The binder covered a largely hydrophobic patch on a glutaredoxin domain-containing protein from Litoribrevibacter, where exposed strands met a helix and lysines, an arginine and glutamates lined the rim. All structures and binding outcomes here were computed, and none was measured.

Target sequence: MISSAGPIFAQNNQEIPDNHTQQQNKVFIFTQTYCPACIHAKQYMSEHKIEYVELDIETSPEALSAFERIKGRGVPLLIINKQMSYGFDPKFINAQLYQ

Starting minibinder, 90 residues: SNNVTLEIRALHTLEVRDPDGEEEVTVLVEQRLTWRRRDFSADEAARRIGRLMAGAKGLVVSASSADDLRRVADAMRRLGIRFRLGPLLQ

Predicted starting complex, target first:
């Protein structure tokens, strides 16, 4: 039997997550320097306190190599839960992180 | 009292699955973040770093002062985050 007799202590001493649910999956976003849709996607994620790993294919040879190996075709390219989405796509982001 | 500068270097595993095939591509990518904030707390920094470490292979943290680095490192240890200390930033 799981000891659930102590949940009171956990509620009072736990770090409070964001105002809804904790982010479940890591977000990767491939970007370029002058990319308005990339800016909009990053702004959206920042405003909603979504953590993301930015991979700028123009300033990072490692990011460009990864982009090519996953056969990226354009930016912004988001990878969440092993799935790809192109462009500013809040619907995809929400579906993959919060369900 | 002054702006706090942190540098976080994290090694992540990136995986992509092709919906039409059964192939997955796995690559390692390094993320480098620099944070500058006037009211940056060590606890807030550690919590954010902990979210970044979900699934990461390694983590190196540097700061602009030894005191700030110590405070962030102590907060990270309280959260059970594995990391290495980097050099002090200029």
């Amino acid at each position: 039997m799981i000891s659930s007799a102590g949940p009171i202590f956990a509620q009072n001493n736990q770090e409070i997550p964001d105002n809804h649910t904790q982010q479940q999956n890591k977000v990767f976003i491939f970007t370029q320097t002058y990319c308005p849709a990339c800016i909009h996607a990053k702004q959206y994620m920042s405003e909603h306190k979504i953590e993301y790993v930015e991979l700028d294919i123009e300033t990072s040879p490692e990011a460009l190599s990864a982009f090519e190996r996953i056969k990226g075709r354009g930016v912004p390219l988001l990878i969440i839960n092993k799935q790809m989405s192109y462009g500013f796509d809040p619907k995809f982001i929400n579906a993959q992180l919060y369900q | 009292s002054n702006n706090v500068t942190l540098e976080i270097r994290a090694l992540h595993t990136l995986e992509v699955r092709d919906p039409d095939g059964e192939e997955e591509v796995t690559v390692l990518v390094e993320q480098r973040l620099t944070w500058r904030r006037r009211d940056f707390s060590a606890d807030e920094a550690a919590r954010r770093i902990g979210r970044l470490m979900a699934g990461a292979k390694g983590l190196v943290v540097s700061a602009s002062s030894a005191d700030d680095l110590r405070r962030v490192a102590d907060a990270m240890r309280r959260l059970g985050i594995r990391f290495r200390l980097g050099p002090l930033l200029q």

The binder's first strand laid H12 against target K26, F28 and V53, L14 against target F28, F30 and I79, and V16 against target I70, I79 and M84. Its second strand added V25, V27 and V29. At the edges, binder E24 formed a salt bridge with target K82, and binder R48 and R51 with target E51. Each round mutated the template, meaning the best binder so far, and was compared with it.

Round 1 introduced L14R/V25Q, and computed binding went down sharply. L14 had rested on the target's phenylalanines and V25 on target R69 and I70, but the variant could not be placed reliably. Burying a charge at position 14 was a plausible cost, though the glutamine may have contributed.

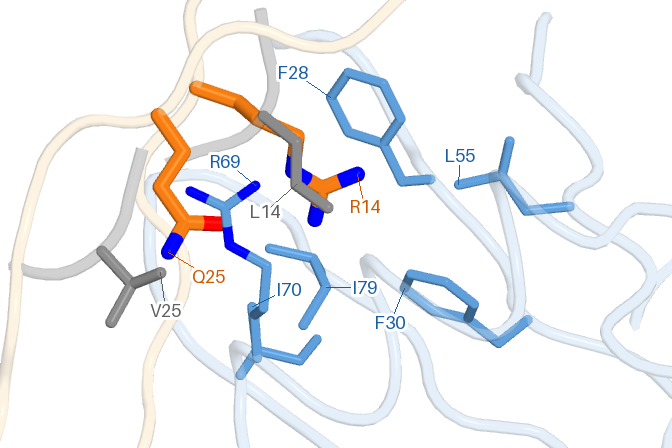
L14R/V25Q laid onto the template's pose near target F28, F30, R69, I70 and I79, with old side chains gray, new ones orange and target residues blue. In every panel, a dashed line is a polar contact in that particular model; the text follows the consensus of the predictions, so the two can differ.

In round 2, L14Y/A54Y was predicted to be very harmful. No dependable binding mode emerged. Tyrosine may have been too large and polar for the leucine's hydrophobic site, while the other mutation added bulk to a loop where A54 had made a backbone hydrogen bond to target K26.

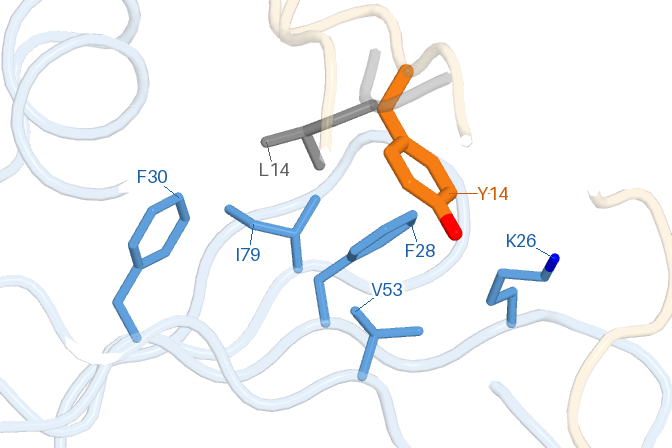
L14Y overlaid on the template's pose, with target K26, F28, F30, V53 and I79.

Q31I/A56D, in round 3, was expected to reduce affinity. Q31 had leaned on target V53 from the second strand, and loop residue A56 had only grazed target K26. The variant's placement was uncertain, and those modest contacts did not explain the loss.

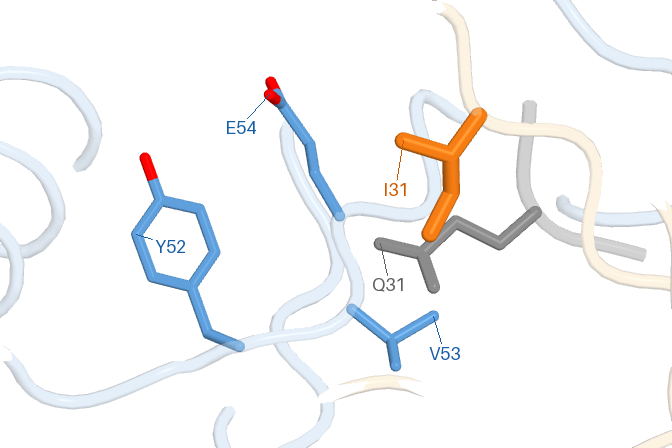
Q31I placed on the template's pose beside target Y52, V53 and E54.

Round 4 tried T13W/E24W, which lowered computed binding. T13 had hardly reached target F28, whereas E24 had both lain against target K82 and paired with its charge. Tryptophan could not keep that pairing, but without a trustworthy model of the complex the cause stayed open.

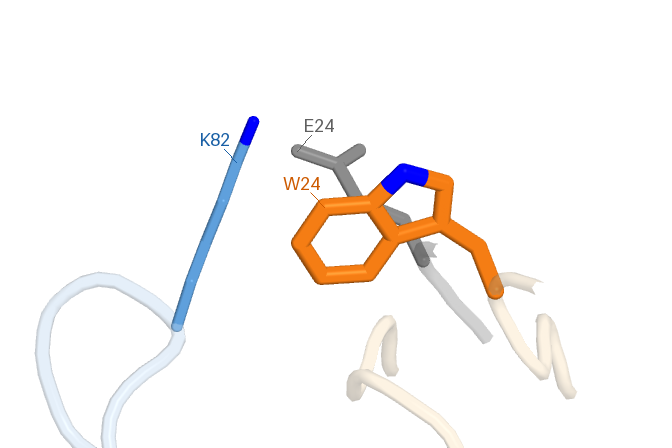
E24W superimposed on the template's pose next to target K82.

Round 5 combined E24W/G55Q and was predicted to be harmful. W24 still touched target K82 but lost the salt bridge, while Q55 gained a backbone hydrogen bond to target K26. The binder shifted, bringing its E15 to target K82 but breaking the links from R48 to target E51 and from A54 to target K26. The losses apparently outweighed the gains.

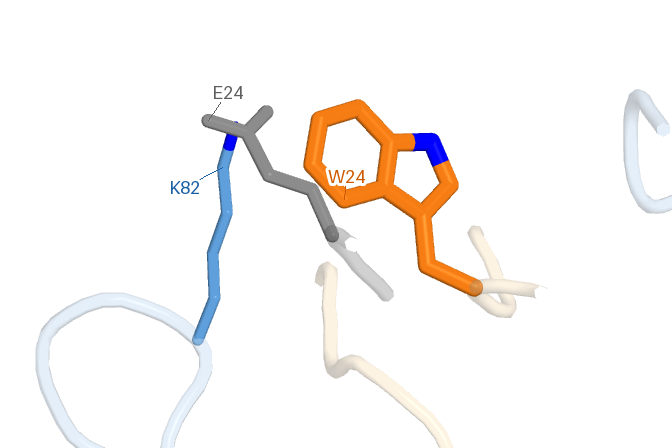
E24W and target K82, with the old binder laid onto the new pose.

With H12Q/E23R in round 6, computed binding fell. Glutamine kept the histidine's hydrogen bond to target K26 and its contact with target F28, but no longer nestled against target K26 or V53. Position 23 made no lasting contact before or after, which suggested that the loss of a ring at position 12 mattered.

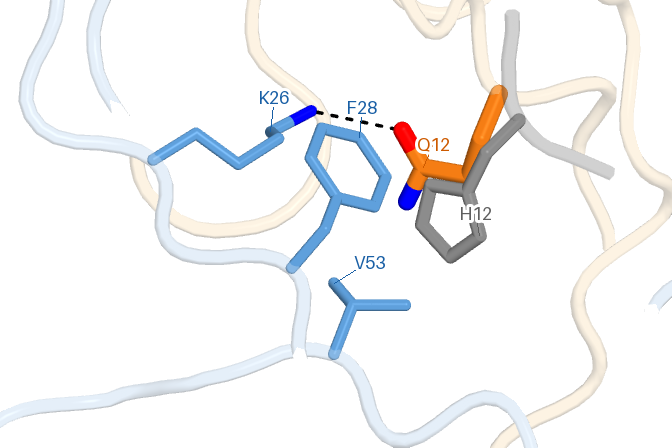
H12Q with target K26, F28 and V53.

Round 7, H12R/L14A, was expected to reduce affinity greatly. Both original residues had covered target F28, and the variant found no convincing position. A flexible cation in place of the ring, together with a methyl group in place of the leucine side chain, probably left the hydrophobic patch poorly filled.

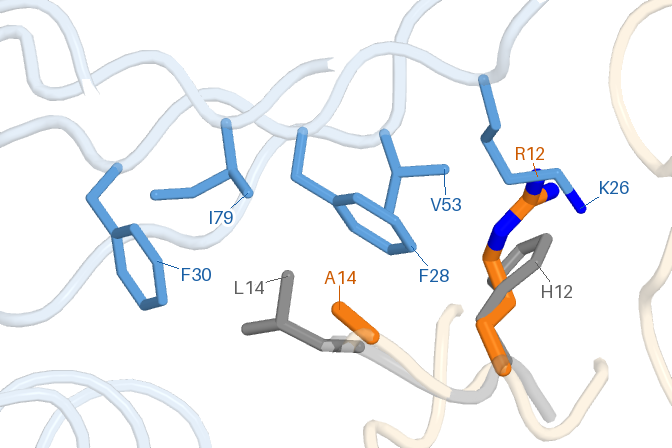
H12R/L14A set onto the template's pose among target K26, F28, F30, V53 and I79.

The helix mutations R47N/R51K of round 8 were predicted to be harmless but no real help, so the template stayed. R47 had only brushed target E15, and N47 made no stable contact. K51 gave up the arginine's salt bridge to target E51, and binder R48 lost its own as the pose moved. These bridges seemed to contribute little, as is common for exposed ion pairs.

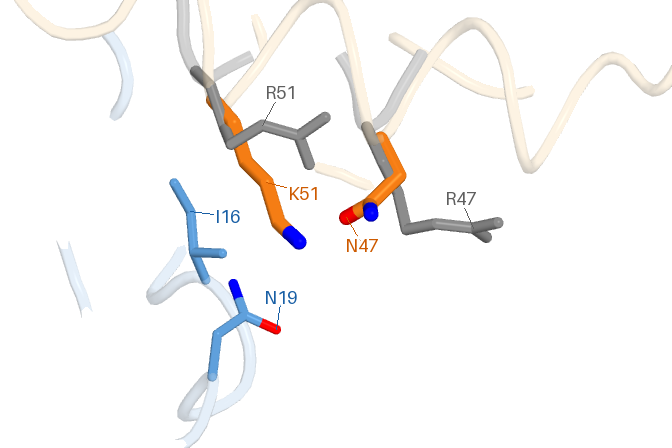
R47N/R51K near target I16 and N19, with the old binder overlaid on the new pose.

Round 9 brought V25E/R47K, which left computed binding about level and was not kept. E25 traded the valine's packing against target R69 and I70 for a salt bridge with that arginine, while K47 stayed clear of the target. Binder E30 also drew near the like charge of target E62. Gains and costs may have cancelled.

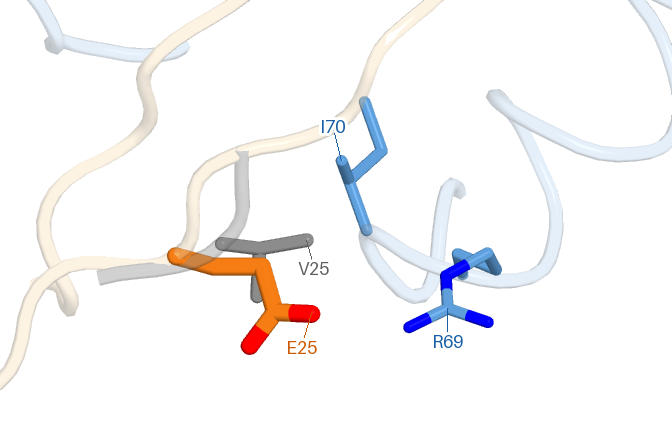
V25E beside target R69 and I70.

In round 10, E23R/A56E was expected to enhance affinity. Where alanine had scarcely reached target K26, the longer, acidic E56 formed a salt bridge with it. R23 made no persistent contact. In the shifted pose, L14 also reached target I70, although A54 lost its hydrogen bond to target K26. The new bridge was the likelier cause, but it was not tested alone. Both mutations entered the template.

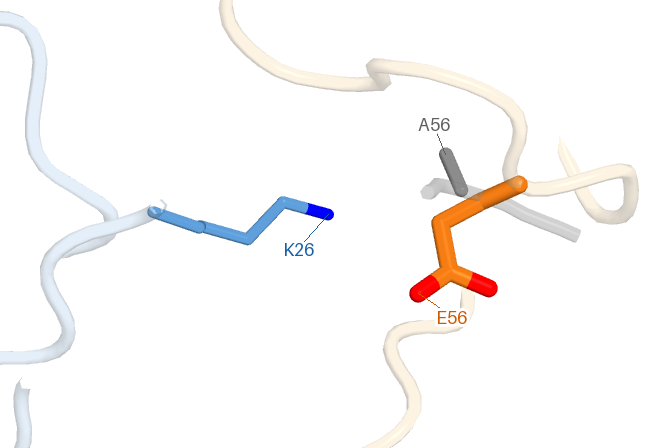
A56E with target K26.

Round 11 tested L14F/E24Y, and computed binding went down. F14 held on to target F28, F30 and I79 but not I70, and Y24 touched target K82 without a salt bridge. Binder H12 also lost its hydrogen bond to target K26. The site seemed able to accommodate phenylalanine, though perhaps only in a poorer pose.

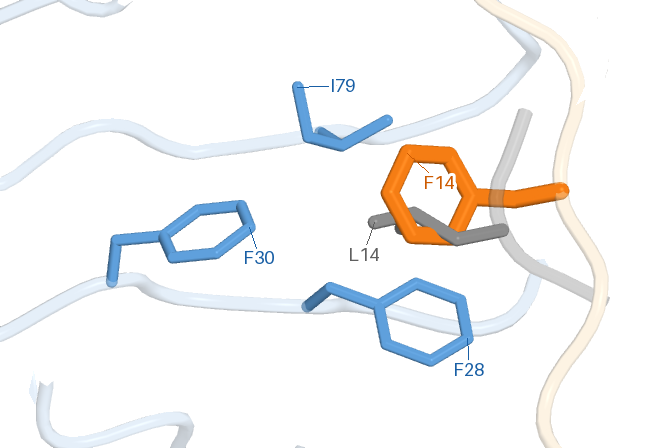
L14F with target F28, F30 and I79, the old binder superimposed on the new pose.

L14S/V29A, in round 12, was predicted to be severely harmful. L14 had filled the middle of the patch and V29 had met target L55 and A66. Shrinking both presumably removed too much nonpolar surface, and the complex could no longer be modelled with confidence.

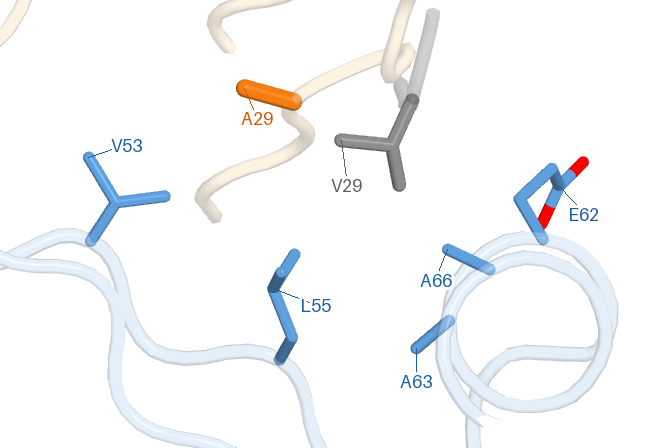
V29A laid onto the template's pose near target V53, L55, E62, A63 and A66.

After L14R/V16S in round 13, computed binding dropped steeply. These first-strand neighbours had together covered target F28, F30, I70, I79 and M84. No reliable pose remained, consistent with charged and polar side chains being poor partners for that greasy surface.

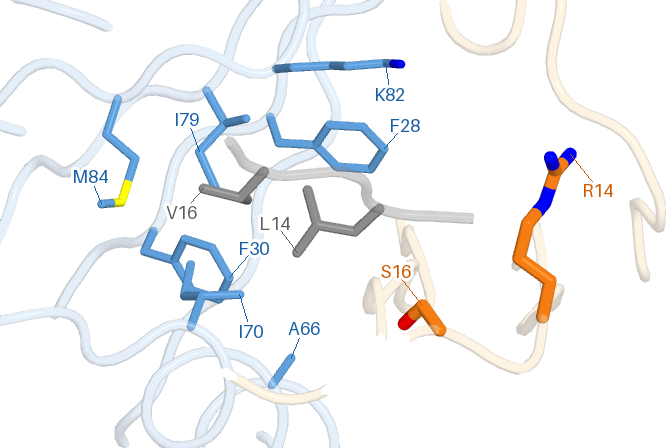
L14R/V16S on the template's pose, with target F28, F30, I70, I79 and M84.

Round 14 made E24Q/E56Y, a pair expected to reduce affinity. Q24 let go of target K82, and Y56 lay against target K26 and F28 in place of the salt bridge. Binder E15 and E22 picked up target K82, so the missing charge at position 56 may have mattered more, although packing from H12, L14 and V27 also thinned as the binder moved.

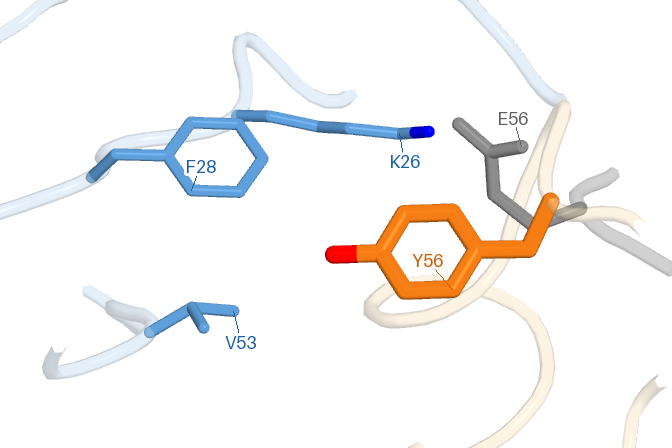
E56Y among target K26, F28 and V53.

Round 15's L14I/E56Q was predicted to be strongly harmful. I14 retained target F28, F30 and I79 but lost I70, and neutral Q56 merely skimmed target K26. The lost salt bridge and a poorer fit of the beta-branched isoleucine could both have contributed, though the contact changes looked small for so large a drop.

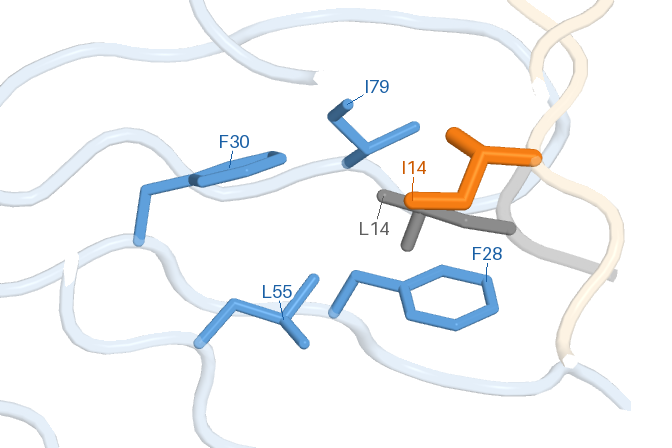
L14I near target F28, F30, L55 and I79, with the old binder set onto the new pose.

Round 16 introduced H12F/S41D, and computed binding went up. F12 gave up the histidine's hydrogen bond but pressed against target K26 as well as F28 and V53, while loop position 41 remained off the interface. As the pose adjusted, E22 replaced E24 as the partner of target K82, and V27 reached target L55. A nonpolar ring probably suited this spot better than a hydrogen bond, in keeping with the glutamine and arginine variants, although a role for D41 was not excluded. The template took on both mutations.

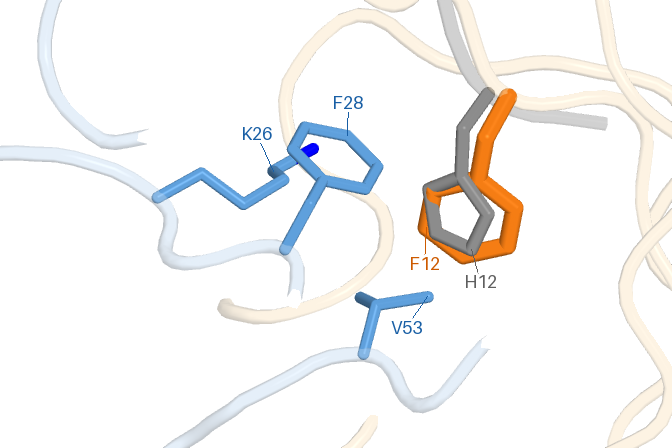
H12F with target K26, F28 and V53.

In round 17, T13P/G58N was expected to reduce affinity substantially. Position 13 made only glancing contact with target F28 before and after, and position 58 had no stable partner. Target I70 passed from binder L14 to V25, which hardly explained the result. Proline lacks a backbone amide hydrogen and may have disturbed the strand between F12 and L14.

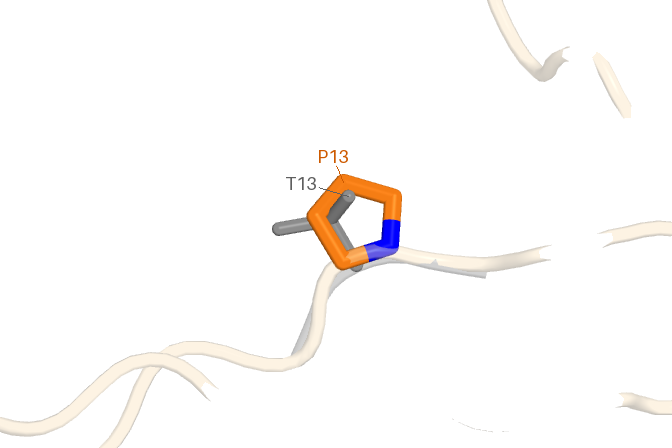
T13P, with no target residue close enough to be drawn.

M53A/E56A, in round 18, was predicted to be harmful. Helix position 53 stayed in faint contact with target K26, but A56 lost the salt bridge. The binder moved, separating L14 from target I70 and Q31 from the backbone of target Y52 and E54. This supported a role for the glutamate, though removing the methionine could also have loosened the binder's own packing.

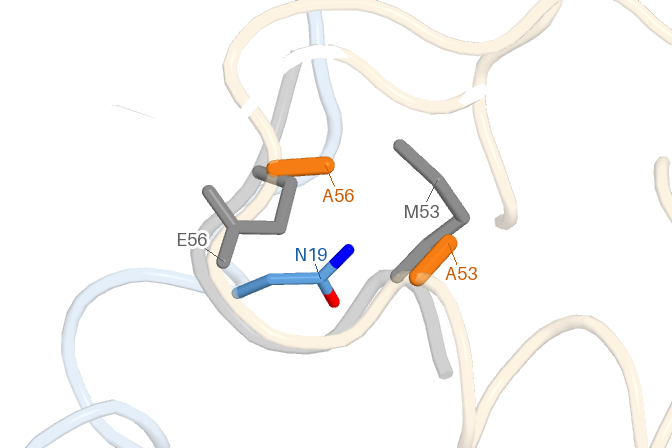
M53A/E56A near target N19, with the old binder laid onto the new pose.

The best design overall was the template from round 16, carrying H12F/E23R/S41D/A56E. Its interface was modelled with confidence, and its predicted binding was far better than that of the starting design.

Final sequence: SNNVTLEIRALFTLEVRDPDGEREVTVLVEQRLTWRRRDFDADEAARRIGRLMAGEKGLVVSASSADDLRRVADAMRRLGIRFRLGPLLQ

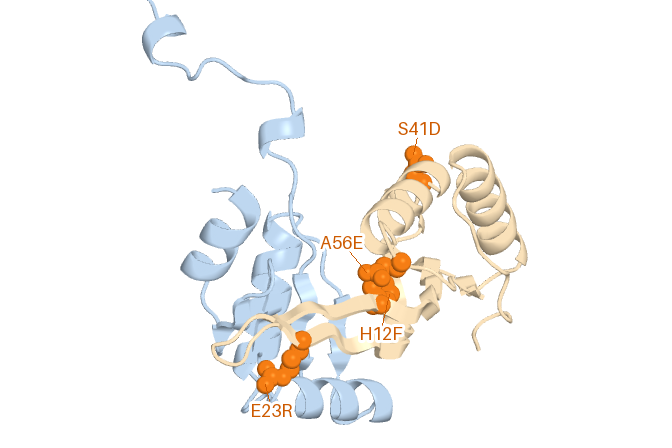
The whole final complex, with the target pale blue, the binder pale orange and the side chains that differ from the start as orange spheres.

Above all, the predictions favored a hydrophobic face on the binder's first strand: phenylalanine at 12 over target K26, F28 and V53, leucine at 14 over target F28, F30, I70 and I79, and valine at 16 over target I70, I79 and M84. Every variant that replaced L14 fared worse, although each carried a second mutation. Binder R17 held this strand to target K82 through a backbone hydrogen bond, and the second-strand valines extended the cover across target V53, L55, A66 and R69.

At the rim, the preferred designs had glutamate at 56 facing target K26 and a second-strand glutamate, at 22 or 24, facing target K82. Aspartate at 56, tried only alongside Q31I, showed no such benefit. The bridges to target E51 appeared dispensable, and position 25 tolerated an acid next to target R69. With the caution that all mutations came in pairs, the predictions argued against polar, charged, smaller or bulkier residues at 14, losing the ring at 12, proline within the first strand, and removing the negative charge at 24 or 56.